# Side-chain swaps in a minibinder against a DUF1381 domain-containing protein

The binder covered a largely nonpolar patch on its target, a DUF1381 domain-containing protein. Most of the patch lay along a helical stretch, where threonines sat among alanine, valine, leucine, isoleucine and phenylalanine, with strand and loop residues at the margins.

Target sequence: MEMNIKQYFLVERDEKGQETCLIKNYGNGFNKGGTPQSAHKFMNEADAKTACTVQNTLATIFGNNTFTYYIEETISRTKKQQDGQNYVEGTEETE

Starting minibinder, 92 residues: SNKYKNFQNDGKFQARVKKALGFSDTAKNMIFDALLAQMQSIADANPGRPGIVRAYRRIKRRLQEERKRRSPRDVVRSALVAFRGLVLLLAQ

Co-folded model of the target and the binder:
Amino acid sequence: MEMNIKQYFLVERDEKGQETCLIKNYGNGFNKGGTPQSAHKFMNEADAKTACTVQNTLATIFGNNTFTYYIEETISRTKKQQDGQNYVEGTEETE
Amino acid sequence: SNKYKNFQNDGKFQARVKKALGFSDTAKNMIFDALLAQMQSIADANPGRPGIVRAYRRIKRRLQEERKRRSPRDVVRSALVAFRGLVLLLAQ
């Protein structure tokens, strides 16, 4: 019926208030310049929280005046029939 | 202005080291990777300074070898020291 998927991604806000999403680089780090669509997705909140905390710590270490927070994104997918009604399990259409 | 001035001041540098060493091993590994990425970014931004590029390549090789044999605590400390050295060289 309905499928709900929760994903998490990081947003960095710079000192001018401009925001970008963080994308995964070749290492275990992140680059800015992403969009919500291109952002690296975490599948559990604990990993997103850890990465967020590390990013804010790195901002302090590097002397960057940035702030990182994370977004919880919920994706809802619903099976639909050709007439727009929700698909009911076991009601497969025959020609 | 120099955004790395906290690394030029010894007391502020030591405070940054202490903070980094207080993280879990997982977070230390993430900090290590971020330090390498930042040093790569510095080298990439200074292609006309071969001394910077050579210093980065030497640092990367050494730190990657240390990572194979040393604890996350020791490796993160080495990475911060190496990063400081690169920043001081950049400031010359």
């Amino acid at each position: 019926m309905e499928m709900n998927i929760k994903q998490y991604f990081l947003v960095e806000r710079d000192e001018k208030g401009q925001e970008t999403c963080l994308i995964k680089n070749y290492g275990n780090g992140f680059n800015k310049g992403g969009t919500p669509q291109s952002a690296h997705k975490f599948m559990n909140e604990a990993d997103a929280k850890t990465a967020c905390t590390v990013q804010n710590t790195l901002a302090t270490i590097f002397g960057n005046n940035t702030f990182t927070y994370y977004i919880e994104e919920t994706i809802s997918r619903t099976k639909k029939q050709q007439d727009g009604q929700n698909y009911v399990e076991g009601t497969e259409e025959t020609e | 202005s120099n955004k790395y001035k906290n690394f030029q001041n010894d007391g502020k540098f030591q405070a940054r080291v202490k903070k980094a060493l207080g993280f879990s091993d997982t977070a230390k590994n993430m900090i290590f990777d971020a330090l390498l990425a930042q040093m790569q970014s510095i080298a990439d931004a200074n292609p006309g300074r071969p001394g910077i590029v050579r210093a980065y390549r030497r640092i990367k090789r050494r730190l990657q070898e240390e990572r194979k044999r040393r604890s996350p605590r020791d490796v993160v400390r080495s990475a911060l020291v190496a990063f400081r050295g690169l920043v001081l060289l950049l400031a010359q």

The helical stretch ran from target Thr50 to Phe62, and the binder met it with helices 1, 2 and 4 and nearby loops. All structures and outcomes here were computed predictions, untested by experiment. Each candidate was compared with the parent sequence, meaning the best design up to that point.

## Asp33Leu

Binder Asp33, in helix 2, rested against target Asn28. Following Asp33Leu, the binder was predicted to bind about as tightly as the parent sequence, which was retained. The leucine found no stable partner, suggesting that this marginal contact contributed little.

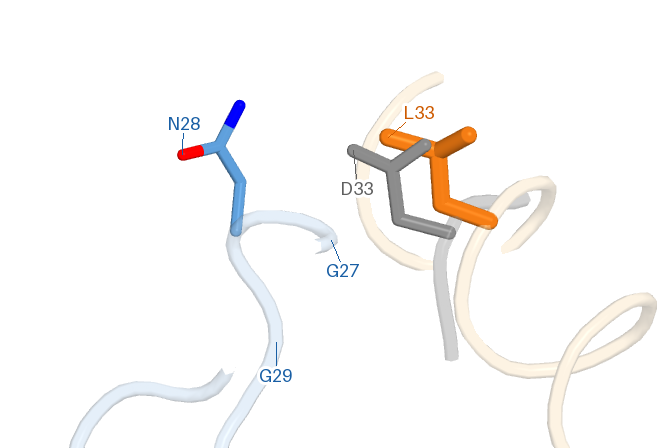
Asp33Leu, with the old side chain in gray, the new one in orange, and target Gly27, Asn28 and Gly29 in blue. Only one of the repeated predictions is pictured each time, with dashes for its possible hydrogen bonds; the discussion ignores those that don't recur across predictions.

## Gln38Trp

Binder Gln38, also in helix 2, lay against target Phe62. Relative to the parent sequence, Gln38Trp made a poorer predicted binder and was dropped. The complex could not be modelled reliably, so no contacts explained the loss.

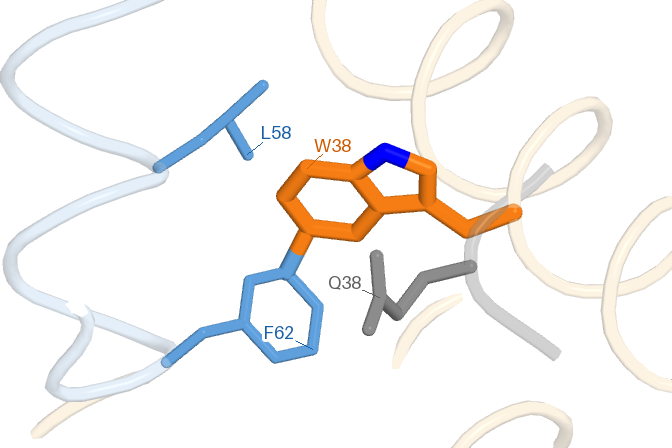
Gln38Trp beside target Leu58 and Phe62.

## Ala34Phe

Binder Ala34, a helical turn earlier, touched target Leu58. Grafting Ala34Phe onto the parent sequence loosened its predicted grip, and the swap was discarded. The binder's placement became uncertain, perhaps because a ring could not fit where a methyl group had been.

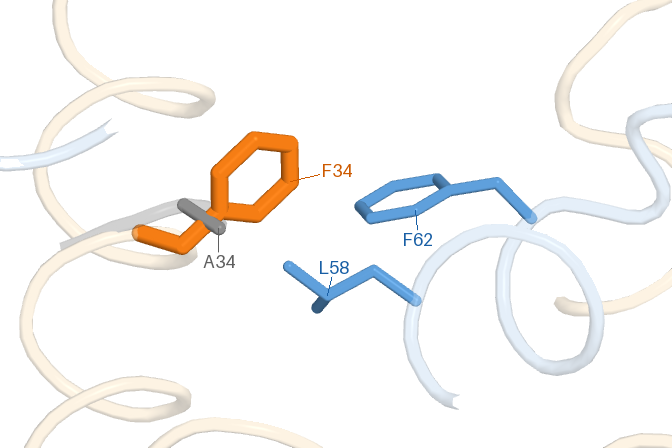
Ala34Phe beside target Leu58 and Phe62.

## Ala34Gly + Gln38Glu

This candidate changed both binder Ala34, against target Leu58, and binder Gln38, against target Phe62. The Ala34Gly + Gln38Glu form was predicted to grip more tightly and became the parent sequence.

The glycine only grazed target Leu58 and Phe62, the glutamate still lay against Phe62, and binder Lys3 gained a hydrogen bond to target Asn64. Losing the methyl group may have let helix 2 settle more comfortably, but neither swap was tested alone, so the credit belonged to the pair.

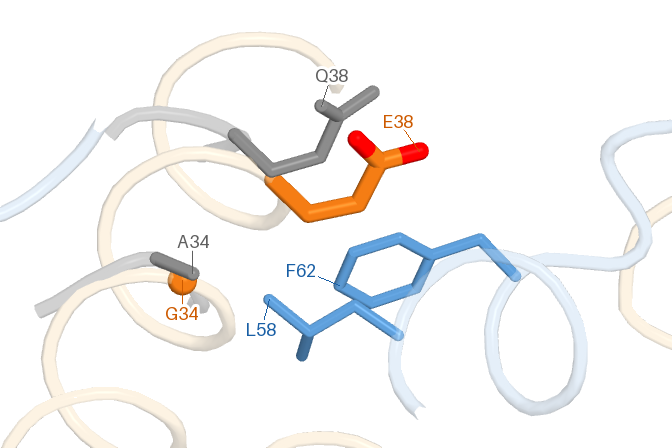
Ala34Gly + Gln38Glu with target Leu58 and Phe62.

## Met30Val + Glu38Met

In helix 2, binder Met30 reached target Ala51 and Val54, while binder Glu38 met target Phe62. With Met30Val + Glu38Met, the predicted grip was far worse, and the parent sequence stood. No dependable arrangement of the complex emerged. Valine is shorter than methionine and less suited to a helix, but losing the glutamate could also have been responsible.

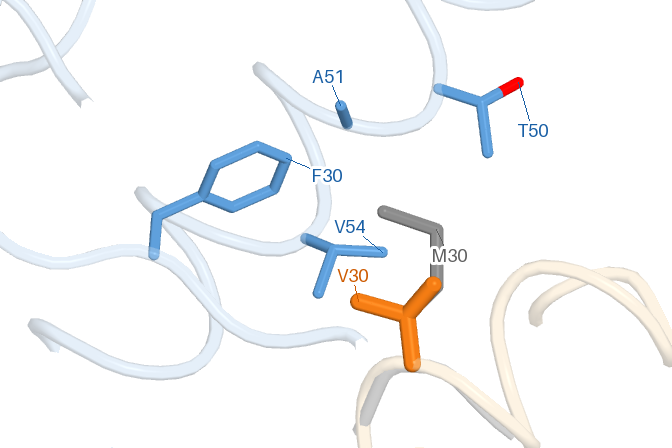
Met30Val, with the candidate laid onto the earlier design's pose, near target Phe30, Thr50, Ala51 and Val54.

## Phe7Val

Binder Phe7, in the N-terminal loop, leaned on target Ile61. Following Phe7Val, the binder was predicted to bind far more tightly, and the swap was carried forward.

The valine itself only brushed target Ile61. However, binder Asn6 gained a hydrogen bond to the backbone of target Thr60, and binder Leu80 and Phe83 reached target Ile61, although binder Lys19 left target Thr57. The ring had probably kept its neighbors from closing around the target helix. A residue can make a contact of its own and still obstruct better ones.

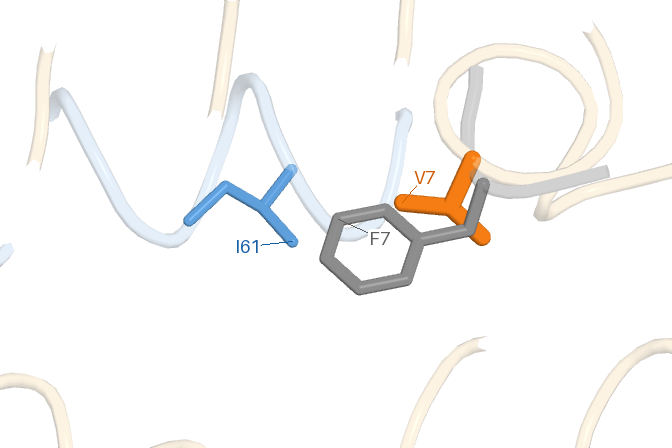
Phe7Val beside target Ile61.

## Leu35Phe + Glu38Ser

Binder Leu35 and Glu38 both met target Phe62 from helix 2. Relative to the parent sequence, Leu35Phe + Glu38Ser made a far poorer predicted binder and was set aside.

Both new residues touched target Phe62, and the new ring also reached Ile61. Binder Phe13 and Val17 replaced Leu80 and Phe83 against that isoleucine, and binder Arg16 formed a hydrogen bond to the backbone of target Thr60. The ring may have displaced helix 4, though the serine's share of the loss could not be separated.

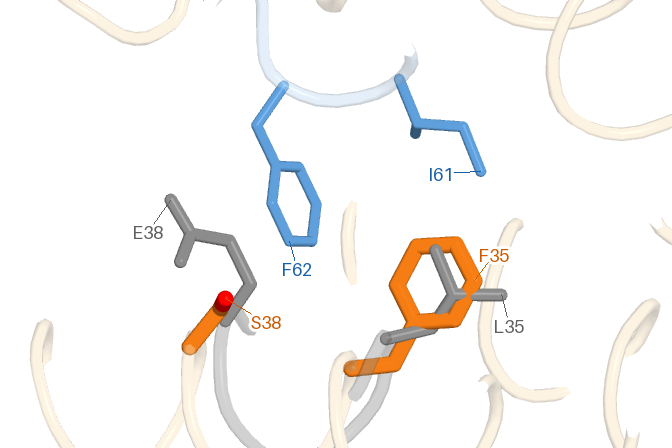
Leu35Phe + Glu38Ser with target Ile61 and Phe62.

## Arg16Ile

Binder Arg16, in helix 1, lay against target Ile61. Grafting Arg16Ile onto the parent sequence improved its predicted grip, and the swap was kept.

The new side chain covered target Thr60 as well as Ile61. Binder Ile31 gained target Thr57 and Leu58, and binder Leu35 reached target Ile61 as binder Leu80 left it. A compact hydrocarbon probably suited these methyl-rich residues better than arginine, whose charge is costly to shield from water.

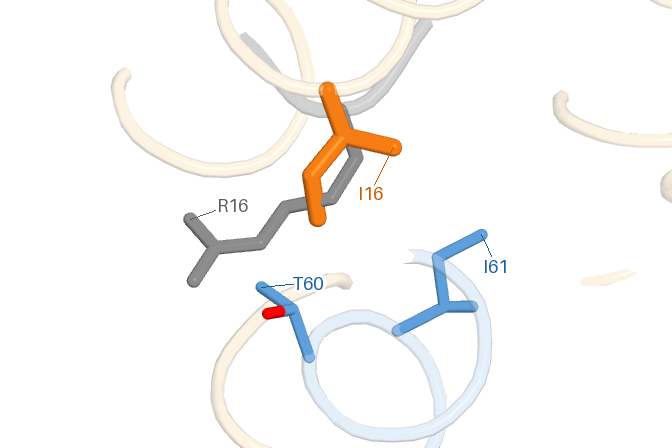
Arg16Ile beside target Thr60 and Ile61.

## Val7Tyr + Phe83Ile

Binder Val7 now sat against target Ile61, and binder Phe83, in helix 4, spanned target Ile61 and Phe62. The Val7Tyr + Phe83Ile form was predicted to grip less tightly and was dropped.

The tyrosine hydrogen-bonded to the backbone of target Ile61, and the backbones of binder Tyr4 and target Phe62 did likewise with each other. Yet binder Ile83 reached only target Phe62, binder Asn6 lost its hydrogen bond, and binder Ile31 left target Thr57 and Leu58. A ring at position 7 may have crowded the site again, although either swap could have contributed.

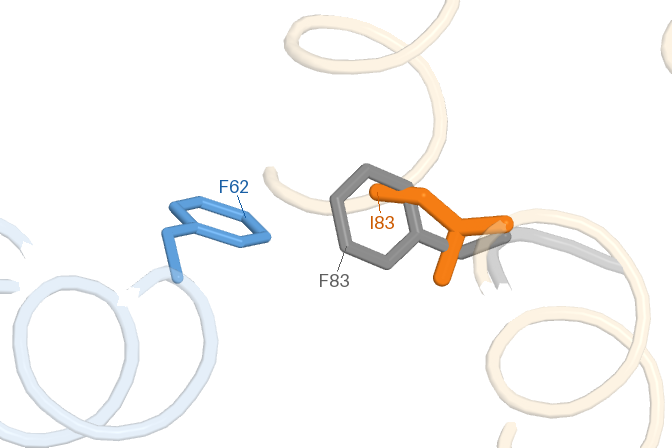
Phe83Ile near target Phe62, with the old binder laid onto the new pose.

## Glu38Leu

Binder Glu38 flanked the ring of target Phe62. With Glu38Leu, the modelled grip was far worse, so the glutamate stayed. The leucine still touched that ring, but binder Leu35 and Phe83 both lost it. A seemingly natural hydrophobic match had apparently disturbed the surrounding packing.

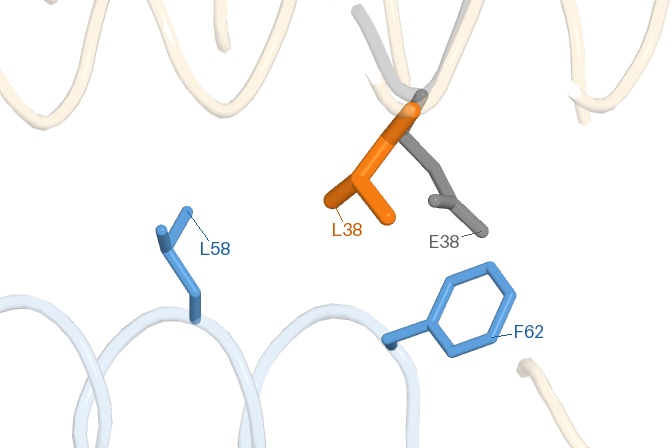
Glu38Leu beside target Leu58 and Phe62.

## Lys3Gln

Binder Lys3, in the N-terminal loop, rested on target Phe62. Following Lys3Gln, the binder was expected to bind about as tightly as the parent sequence, which remained in place. The glutamine hydrogen-bonded to the backbone of target Phe62, probably an even trade for the lysine's contact.

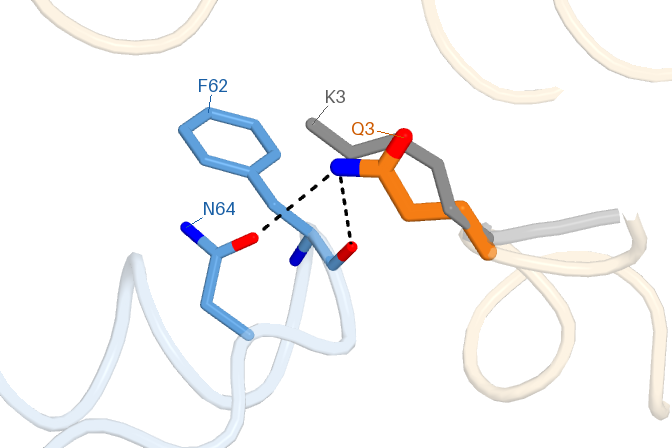
Lys3Gln near target Phe62 and Asn64.

## Asn6Val + Phe83Met

Binder Asn6 hydrogen-bonded to the backbone of target Thr60, while binder Phe83 covered target Ile61 and Phe62. Relative to the parent sequence, Asn6Val + Phe83Met made a roughly equivalent predicted binder and was not adopted. The valine lay against target Thr60, and the methionine met only target Phe62. Neither the hydrogen bond nor the binder's ring appeared essential, though the swaps might have offset each other.

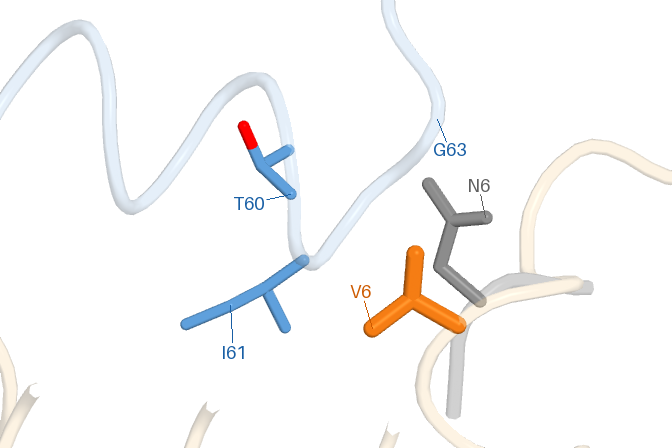
Asn6Val near target Thr60, Ile61 and Gly63.

## Lys3Arg + Leu35Val

Binder Lys3 touched target Phe62, and binder Leu35 bridged target Ile61 and Phe62. Grafting Lys3Arg + Leu35Val onto the parent sequence left its predicted grip essentially unchanged, and neither swap was kept. The arginine hydrogen-bonded to target Asn64, while the shorter valine held only target Phe62. A small gain may have balanced a small loss.

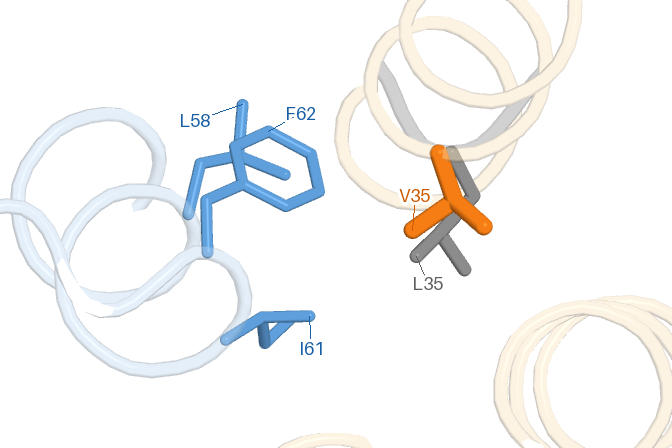
Leu35Val with target Leu58, Ile61 and Phe62.

## Ala27Tyr

Binder Ala27, in helix 2, made only glancing contact with target Thr50 and Val54. The Ala27Tyr form was predicted to grip far less tightly and was discarded.

The tyrosine engaged both residues more fully, and binder Lys3 gained a hydrogen bond to target Asn64, but binder Leu35 lost target Ile61. The bulky ring may have acted as a wedge, shifting helix 2, although the contacts did not fully explain so large a loss.

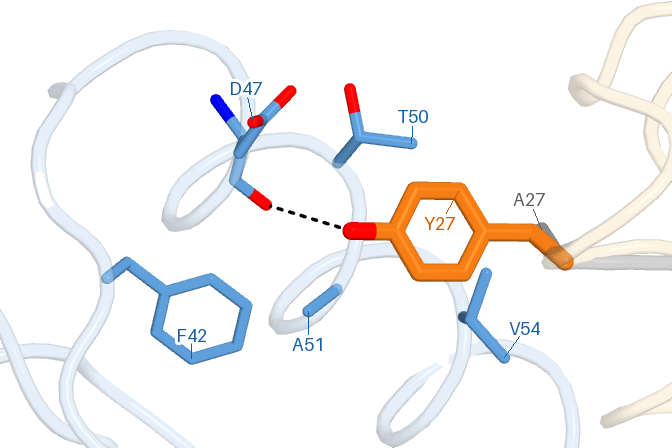
Ala27Tyr near target Phe42, Asp47, Thr50, Ala51 and Val54, with the old binder laid onto the new pose.

## Tyr4Asp

Binder Tyr4, in the N-terminal loop, lay against target Phe62. With Tyr4Asp, the predicted grip was worse, and the tyrosine stayed. The aspartate scarcely reached target Phe62, and binder Leu35 lost target Ile61. A short, charged side chain was probably a poor substitute for a ring against this aromatic surface.

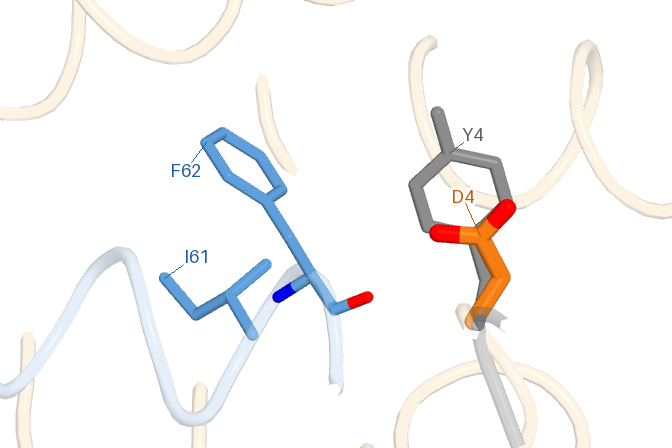
Tyr4Asp beside target Ile61 and Phe62.

## Phe83Tyr

Binder Phe83 contacted target Ile61 and Phe62. Following Phe83Tyr, the binder was predicted to bind about as tightly as the parent sequence, which was retained. The tyrosine preserved those contacts, suggesting room for its hydroxyl. Elsewhere, binder Lys3 gained target Gly63, while binder Tyr4 and Leu35 lost target Phe62 and Ile61, respectively.

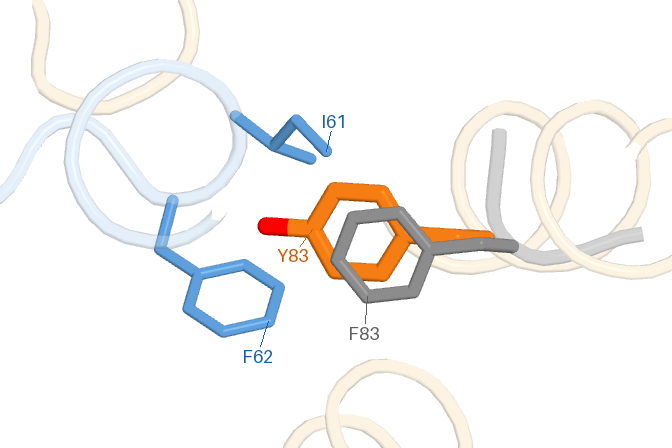
Phe83Tyr beside target Ile61 and Phe62.

## Lys3Gln + Glu38Phe

Binder Lys3 and Glu38 both bordered target Phe62. Relative to the parent sequence, Lys3Gln + Glu38Phe made an approximately equivalent predicted binder and was not carried forward.

The glutamine hydrogen-bonded to the backbone of target Phe62 and touched Gly63. The new ring met target Phe62, which binder Tyr4 left. Since Lys3Gln alone had been neutral, phenylalanine seemed tolerated at position 38, perhaps through contact between the rings. Loss of charge alone therefore could not explain the leucine result.

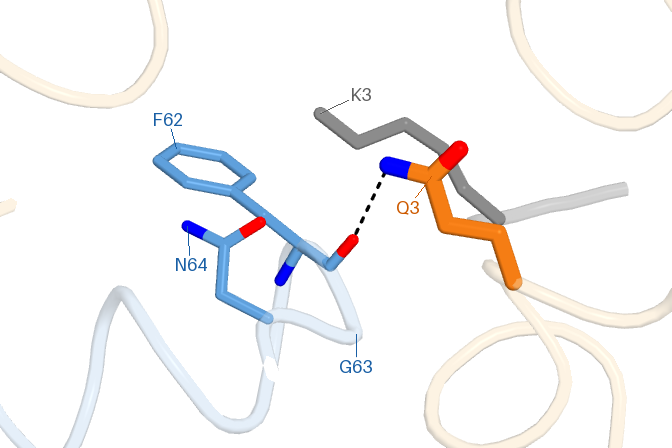
Lys3Gln with target Phe62, Gly63 and Asn64.

## The final design

The best design carried Phe7Val + Arg16Ile + Ala34Gly + Gln38Glu. It was predicted to bind far better than the starting sequence, and its interface was modelled with confidence.

Final sequence: SNKYKNVQNDGKFQAIVKKALGFSDTAKNMIFDGLLAEMQSIADANPGRPGIVRAYRRIKRRLQEERKRRSPRDVVRSALVAFRGLVLLLAQ

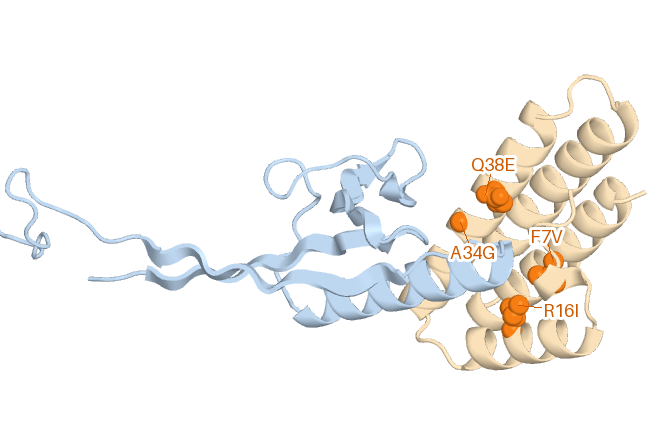
The whole final complex, with the target in pale blue, the binder in pale orange, and side chains that differ from the start as orange spheres.

## What the predictions favored

The predictions favored close, mostly nonpolar packing around target Ile61 and Phe62. Binder Val7 and Ile16 met the isoleucine, binder Lys3, Tyr4 and Glu38 met the phenylalanine, and binder Leu35 and Phe83 bridged the two. Binder Phe23, Met30 and Ile31 extended the hydrophobic cover from target Ala51 to Leu58, though none was varied alone.

On the binder, the preferred side chains were compact and aliphatic at positions 7 and 16, small at 27 and 34, and aromatic over acidic at 4. Position 38 accepted glutamate or phenylalanine but followed no simple rule of size or polarity. There was more latitude at 3, 6 and 33, while 83 tolerated tyrosine. Within paired swaps, methionine at 83 and valine at 35 were also tolerated.

The predictions argued against bulky rings at binder positions 7, 27 and 34, aspartate at 4, and leucine or tryptophan at 38. Valine at 30, phenylalanine at 35, methionine or serine at 38 and isoleucine at 83 appeared only in unfavorable pairs, so the case against each was less certain. Overall, the favored side chains were those that left their neighbors room to close around the target helix.